# Changing a minibinder against a gammaproteobacterial sulfurtransferase

The starting design was a helical, 85-residue minibinder set against a sulfurtransferase from Gammaproteobacteria.

Target: MLTADPLRRDSEGYLFDPEQWSETVAEAMAREADLTLSDDHWNVLRFMRRHLASEGVAPDVRHVVDFLVAQGELDKKRAKEHLFKLFPYGYMQQACKIAGFQRPRAWSTG

Starting binder: SPDEERKKKIRKILKEFVKKMKKMKLTQEEKDDLELIEFMLKGPKINAYEIAYNVVHISDKAYKLLKKLFKEKGVSTKQLEMFKQ

In silico complex, binder last:
């Protein structure tokens, strides 16, 4: 649930505080990139949030690929293709941002 | 912009990296990860910094090769070192 506090985002659009995230926030962030979140998108995004909650750290792209393979419908090649069809601008730049993660520390230009 | 020029230069280096890495003896995991790198390189949509981040986490072999190529092209390796930490 969003509070009275404004949603704080860095200069590249990542949330400063992952705890301000909600699925409504995710839809708004996806809409900024002209992306409508399908059930397949939500399958990935919900895994990413569960991983953060259980492991205390954001999953990397390989964790997500392994998750998709473990669901039993896709091999590694097809899971990679599926993931980047869902998020064509990238795992870190698009999927992580929509999932409400902080910008990666060494993400270049500041 | 300087940042966009840096990304373009790194993308070219990443393409050279893939060509050289394919000629090396690789584990199956390294082969799989390299296929992901190739997929990410196919279009301009995925940021060269994101691709480089993924390369440095393939293996020490991949990291050392990418650093060597950065040095050869006069690109600072500081960002790669930060990615590896």
């Amino acid at each position: 649930m969003l509070t009275a506090d404004p949603l704080r985002r860095d200069s590249e659009g990542y949330l400063f505080d992952p705890e301000q995230w909600s699925e409504t926030v995710a839809e708004a962030m996806a809409r900024e990139a002209d992306l409508t979140l399908s059930d397949d998108h939500w399958n990935v995004l919900r895994f990413m949030r569960r991983h953060l909650a259980s492991e205390g750290v954001a999953p990397d792209v390989r964790h997500v690929v392994d998750f998709l393979v473990a669901q039993g419908e896709l091999d590694k090649k097809r899971a990679k293709e599926h993931l980047f069809k869902l998020f064509p601008y990238g795992y870190m730049q698009q999927a992580c941002k929509i999932a409400g993660f902080q910008r990666p520390r060494a993400w270049s230009t500041g | 912009s300087p940042d966009e020029e840096r990304k373009k230069k790194i993308r070219k280096i990443l393409k050279e990296f893939v060509k050289k890495m394919k000629k090396m003896k690789l584990t199956q995991e390294e082969k799989d990860d390299l296929e992901l790198i190739e997929f990410m390189l196919k279009g301009p949509k995925i940021n060269a910094y994101e691709i480089a981040y993924n390369v440095v986490h393939i293996s020490d072999k991949a990291y050392k090769l990418l650093k060597k190529l950065f040095k050869e092209k006069g690109v600072s390796t500081k960002q790669l070192e930060m990615f590896k930490q």

The binder's helix 2 lay across target V61 and F84, with its acidic residues paired to target R62, K76 and K80. The following loop and helix 3 met the target's P88–Q93 loop and W107, while helix 5 reached target A106. All structures and binding outcomes here were computed, and none was measured. Each round modified the parent, meaning the best design up to then.

## Round 1: E50L and M82F

Binder E50, in helix 3, lay against target G90, Y91, M92 and W107 and hydrogen-bonded to the backbone of Y91–Q93. M82, in helix 5, touched target A106. The variant was far less likely to bind, by the model, and was dropped. No reliable placement emerged. Leucine cannot accept those hydrogen bonds, a plausible cause, though M82F may have contributed.

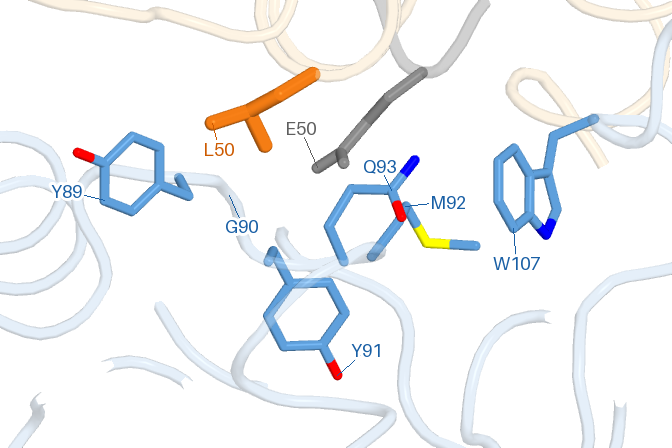
E50L beside target Y89–Q93 and W107, with the old side chain gray, the new one orange and target residues blue. Each close-up shows one of several predicted models, with close polar atoms joined by dashes; a bond that most other predictions lack is treated as absent in the text.

## Round 2: N54D

N54, in helix 3, only grazed target V61. The change underperformed in silico, so the parent stayed. Aspartate grazed V61 too, but salt bridges rearranged elsewhere and binder L36 and F39 lost contact with target V61 and E81, respectively. A charge beside a nonpolar residue may have unsettled the fit.

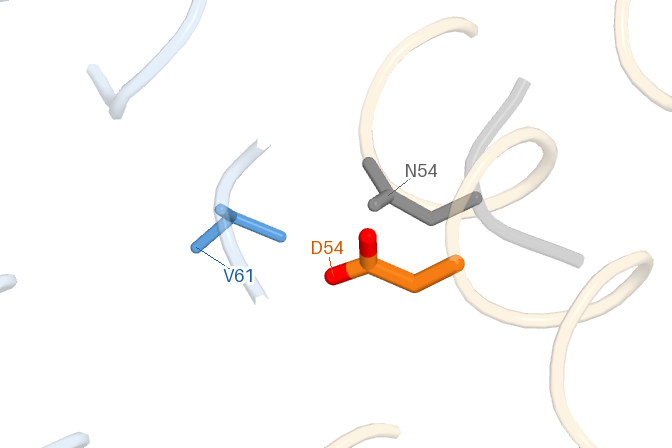
N54D beside target V61.

## Round 3: D3S and L36D

D3, in helix 1, brushed target S108 and T109, while L36, in helix 2, rested on target V61, K80 and F84. Predicted binding weakened, and neither change was kept. S3 remained peripheral. D36 formed a salt bridge with K80 but left V61 and F84, suggesting that the charge pair was poor compensation for hydrophobic contact.

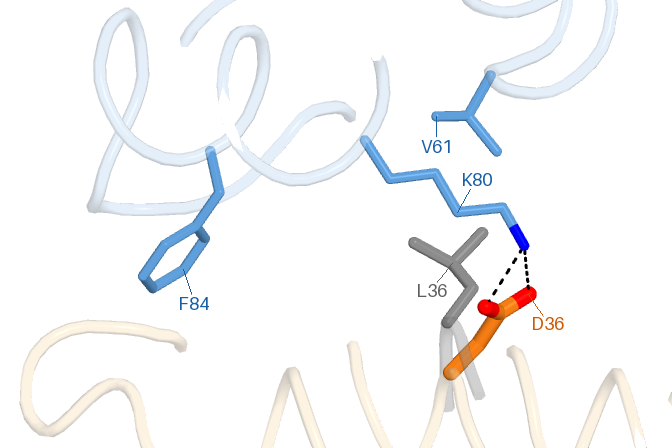
L36D with target V61, K80 and F84.

## Round 4: N47H and E50Y

N47, in the loop before helix 3, hydrogen-bonded to target Q93, and E50 held the neighboring target backbone. This pair underperformed badly in silico and was discarded. The model could not place it with confidence. Tyrosine probably fitted poorly where a carboxylate had been, but the histidine's share was unresolved.

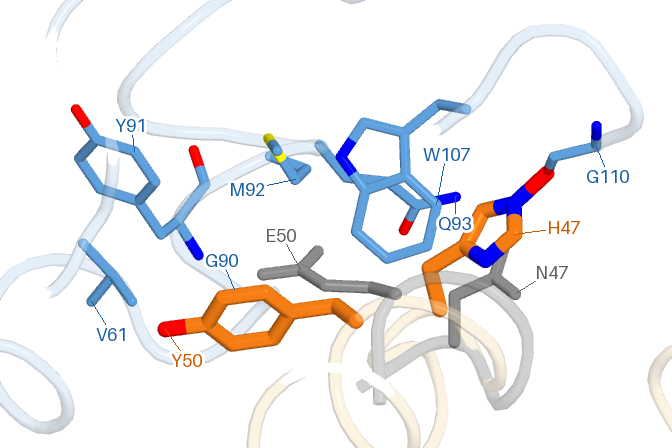
E50Y and N47H near target G90–Q93 and W107.

## Round 5: D3L and I46F

D3 sat at the interface's edge, and loop residue I46 contacted target F84 and G90. Predicted binding was about the same, and the parent stood. L3 reached target T109 and F46 added target P88 and Y89, but the binder shifted, pulling its L36 off target V61 and K80. Gains and losses may have cancelled.

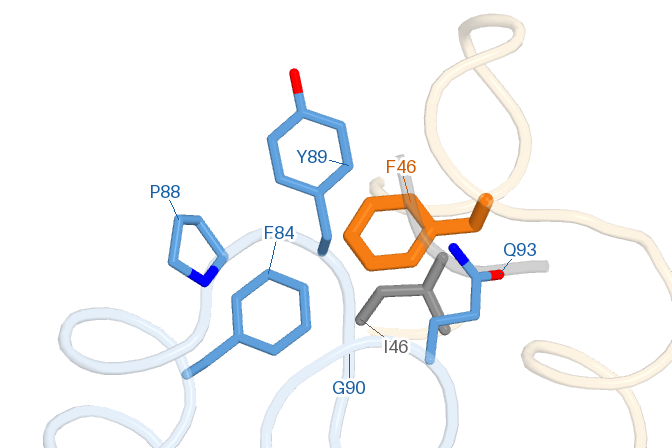
I46F with target F84 and P88–G90.

## Round 6: F39L and E50D

F39, in helix 2, leaned on target E81 and F84, while E50 bonded to the target's Y91–Q93 backbone. The variant was predicted to bind far more tightly and became the parent. L39 retained F84, and D50 preserved the backbone hydrogen bonds. The binder shifted, bringing its E29 into salt bridges with target K76 and K80. The shorter acid may have seated it better, though this round alone could not separate the changes.

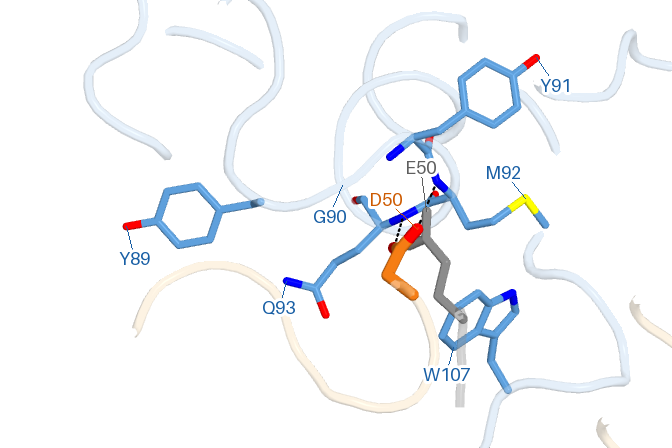
E50D with target Y89–Q93 and W107.

## Round 7: D50K

D50 touched target G90, M92 and W107 while bonding to the loop backbone. Lysine made the design far less likely to bind, by the model, and was rejected. No dependable complex was found. Backbone NH groups need an acceptor, which lysine's ammonium group cannot supply.

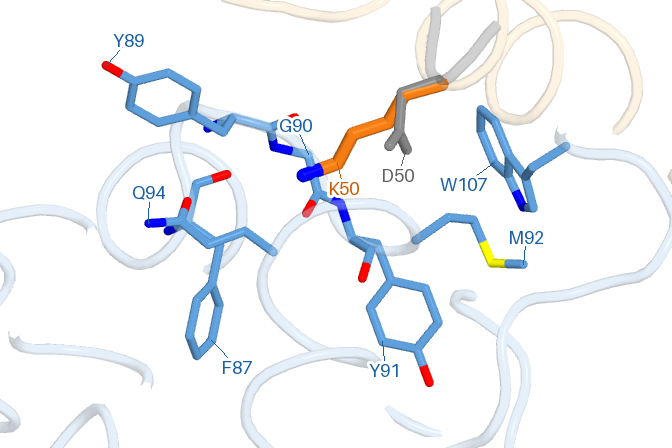
D50K, laid onto the earlier design's pose, near target Y89–M92 and W107.

## Round 8: D50E

This change restored the longer acid where D50 gripped the target's Y91–Q93 backbone, leaving binder L39 in place. Predicted binding became much weaker, so D50 stayed. E50 bonded to Y91 and M92 but missed Q93, and the binder moved, losing its E29 salt bridges. Aspartate thus appeared important to round 6's gain, perhaps by setting the binder's position.

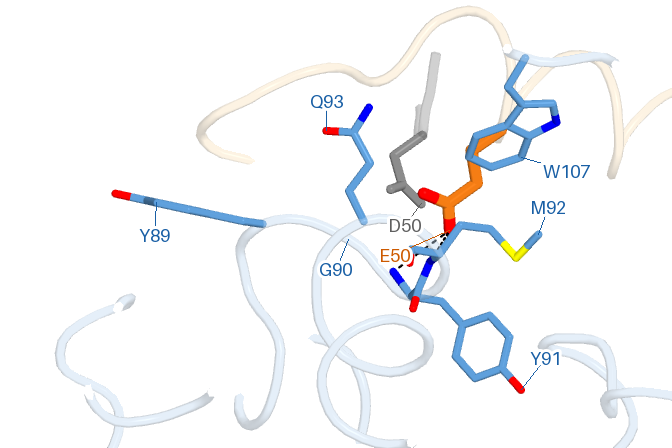
D50E with target Y89–Q93 and W107.

## Round 9: L36F and K45F

L36 lay against target K80 and F84, and loop residue K45 against target P88 and Y89. The pair underperformed in silico and was set aside. F45 kept the same partners, while F36 traded F84 for target V61 and V65. The binder shifted and its E29 salt bridges broke, possibly to accommodate the ring at 36.

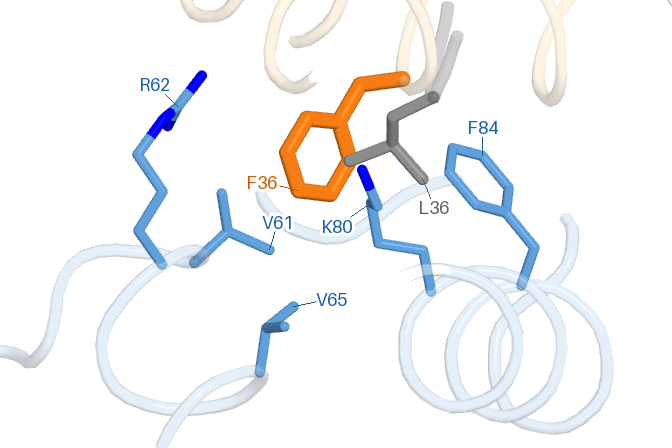
L36F near target V61, V65, K80 and F84, with the old binder laid onto the new pose.

## Round 10: G43F and D50E

G43, in the loop after helix 2, had no steady target contact, and D50 held the target's loop backbone. By the model, this variant was more likely to bind, and it became the parent. F43 covered target F84, K85 and P88, while E50 bonded along Y91–Q93 in a shifted pose. Since D50E alone had hurt the same parent, the credit pointed to F43, presumably for burying unused surface.

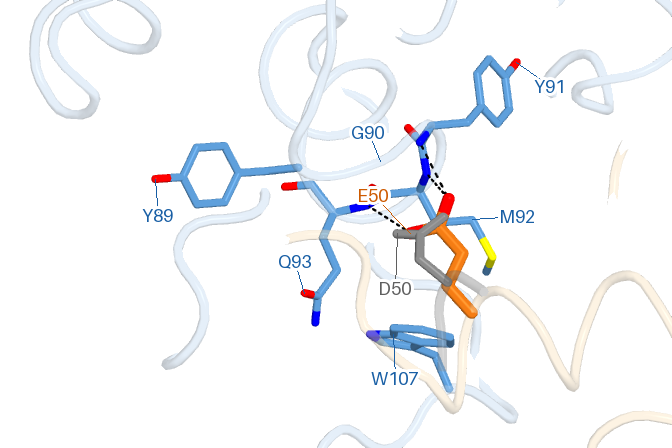
D50E in the G43F variant, with target Y89–Q93 and W107.

## Round 11: E35I and Y49W

E35, in helix 2, touched target K77 and paired with target K80. Y49, in helix 3, rested on target W107. The variant was predicted to bind more weakly and was not kept. I35 hardly reached K80, and W49 found no new partner. The missing salt bridge was the likelier cause.

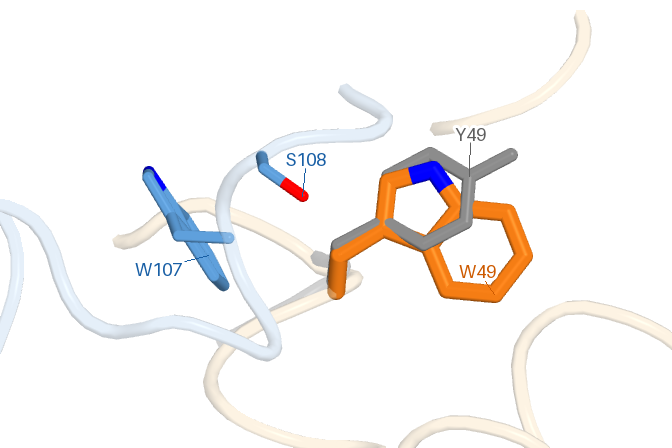
Y49W beside target W107 and S108.

## Round 12: D3E and D33H

D3 skimmed target G110, and D33, in helix 2, formed a salt bridge with target R62. The parent outperformed this variant in silico and stayed. E3 remained marginal. H33 hydrogen-bonded to R62, but a mostly neutral ring probably could not replace the charge attraction.

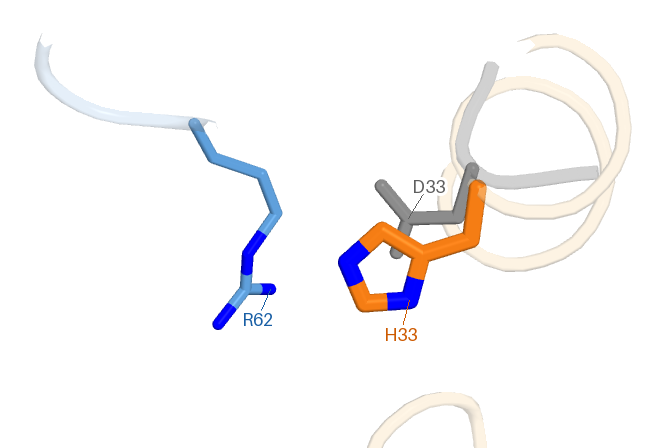
D33H beside target R62.

## Round 13: L36F and Y53F

L36 nestled against target V61, K80 and F84, and Y53, in helix 3, against target M92. The model made this variant far less likely to bind, and it was dropped. Both phenylalanines kept those partners, but binder D32 lost its bonds to target K76 and K80. Bulk at 36 may have disturbed helix 2, though the contacts did not fully explain so large a loss.

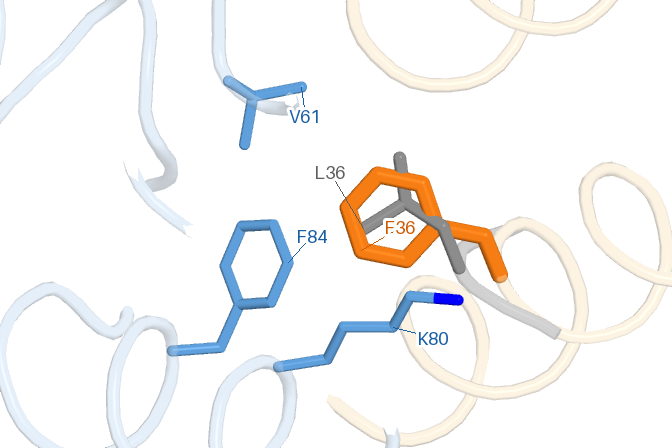
L36F with target V61, K80 and F84.

## Round 14: D33S and F83W

D33 paired with target R62, while F83, in helix 5, contacted target A106 and W107. Weaker binding was predicted, leaving the parent in place. W83 stayed on W107 and hydrogen-bonded to A106's backbone. S33 hydrogen-bonded to R62 without a salt bridge, again suggesting that charge mattered there.

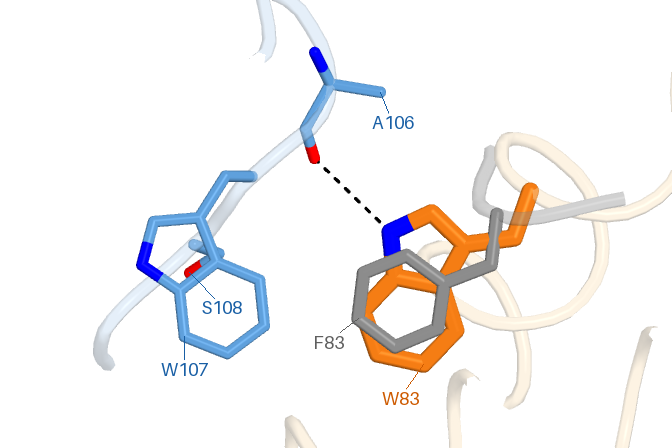
F83W with target A106–S108.

## Round 15: L39V

In this parent, L39 lay against target K80 and E81. Valine outperformed it in silico and was carried forward. V39 kept both partners, while binder K42 gained a salt bridge to target E81, despite nearing target K77, and binder N47 bonded to target T109's backbone. Binder F43 lost target P88. The smaller side chain may have let its neighbors settle.

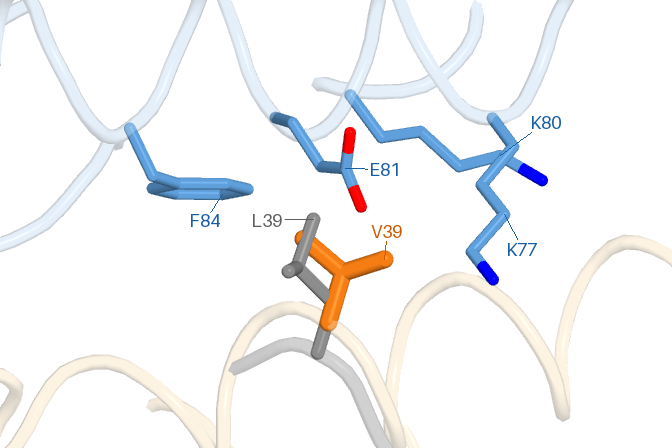
L39V with target K77, K80, E81 and F84.

## Round 16: V39K and I46A

V39 touched target K80 and E81, and I46 covered target F84 and G90. The variant was predicted to bind much more weakly and was discarded. K39 only brushed F84, A46 had no steady contact, and the binder shifted. Lost hydrophobic cover and added positive charge near the target's lysines could both have contributed.

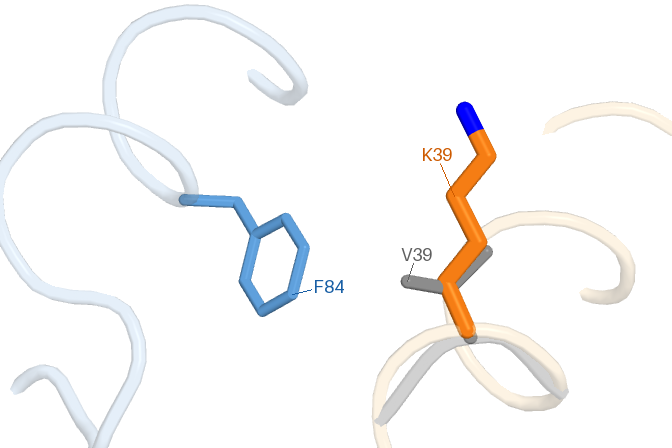
V39K near target F84, with the old binder laid onto the new pose.

## Round 17: E35D and E50L

E35 paired with target K80, and E50 bonded to the target's Y91–Q93 backbone. Together the changes underperformed severely in silico, so the parent remained. D35 seemed too short for the salt bridge. L50 still touched target M92 and W107 but lost the hydrogen bonds, suggesting that nonpolar contact there was insufficient.

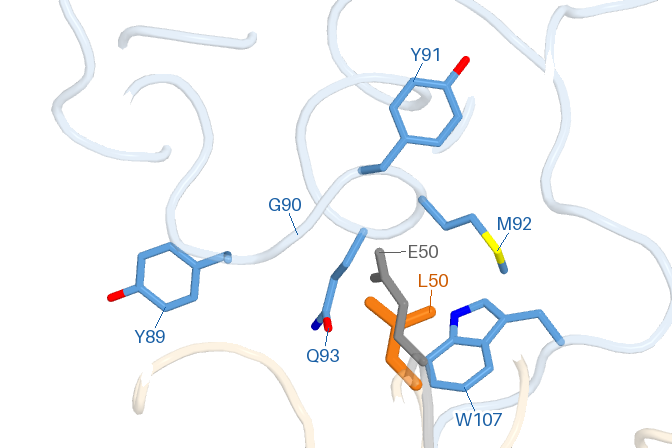
E50L with target Y89–Q93 and W107.

## Round 18: K45N

Loop residue K45 leaned on target Y89. The variant was about as likely to bind, by the model, and was not adopted. N45 kept that contact and binder F43 regained target P88, so the lysine's charge seemed dispensable.

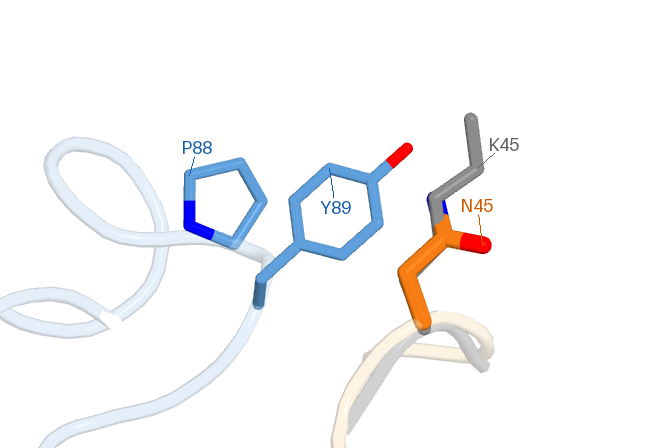
K45N beside target P88 and Y89.

## Round 19: N54L and I58L

In helix 3, N54 made a backbone hydrogen bond with target R62, which I58 just grazed. Predicted binding was essentially unchanged, and the parent was retained. L54 lightly touched target V61 and R62, and L58 made no steady contact. That hydrogen bond apparently contributed little.

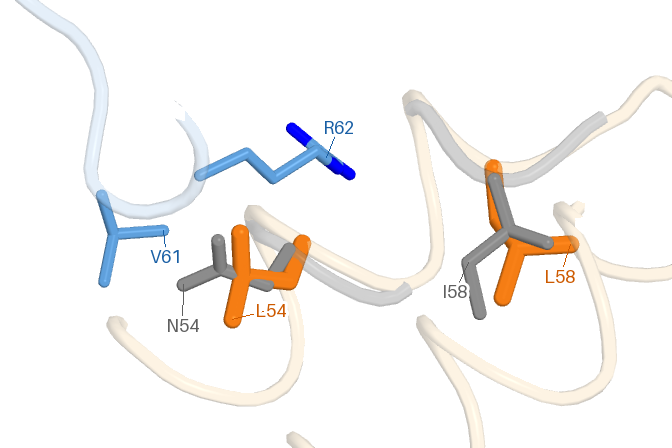
N54L and I58L near target V61 and R62.

## What the predictions favor for this target

The best design came from round 15. It differed from the start by F39V and G43F, had a confidently modelled interface and was predicted to bind far more tightly.

Final binder: SPDEERKKKIRKILKEFVKKMKKMKLTQEEKDDLELIEVMLKFPKINAYEIAYNVVHISDKAYKLLKKLFKEKGVSTKQLEMFKQ

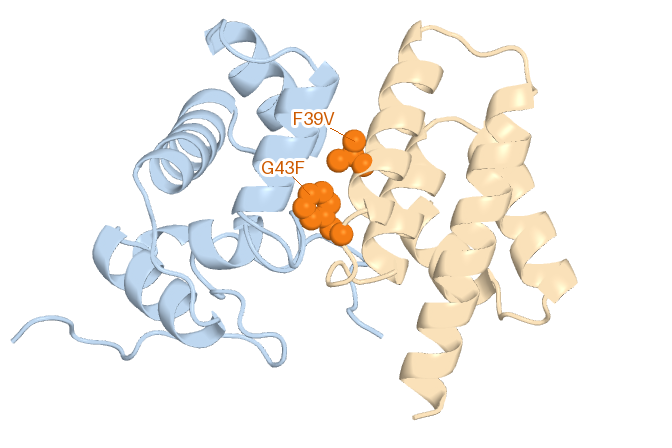
The final complex, with the target pale blue, the binder pale orange and the side chains that differ from the start as orange spheres.

The predictions favored an acid at binder position 50, facing the target's Y91–Q93 backbone. Aspartate was preferred with G43 and L39, while glutamate served alongside F43. Every variant with leucine, tyrosine or lysine there fared far worse.

Around target F84, they favored hydrophobic binder residues: leucine at 36, phenylalanine at 43 and a substantial side chain at 46, with compact valine nearby at 39. Binder D32, D33 and E35 complemented target K76, R62 and K80, while binder Y49, Y53 and F83 covered the target's M92 and W107 region. Positions 45 and 58 looked tolerant.

The changes to avoid were aspartate at 54 and, on the less certain evidence of paired changes, aspartate or phenylalanine at 36, lysine at 39, alanine at 46, neutralizing D33, and shortening or neutralizing E35.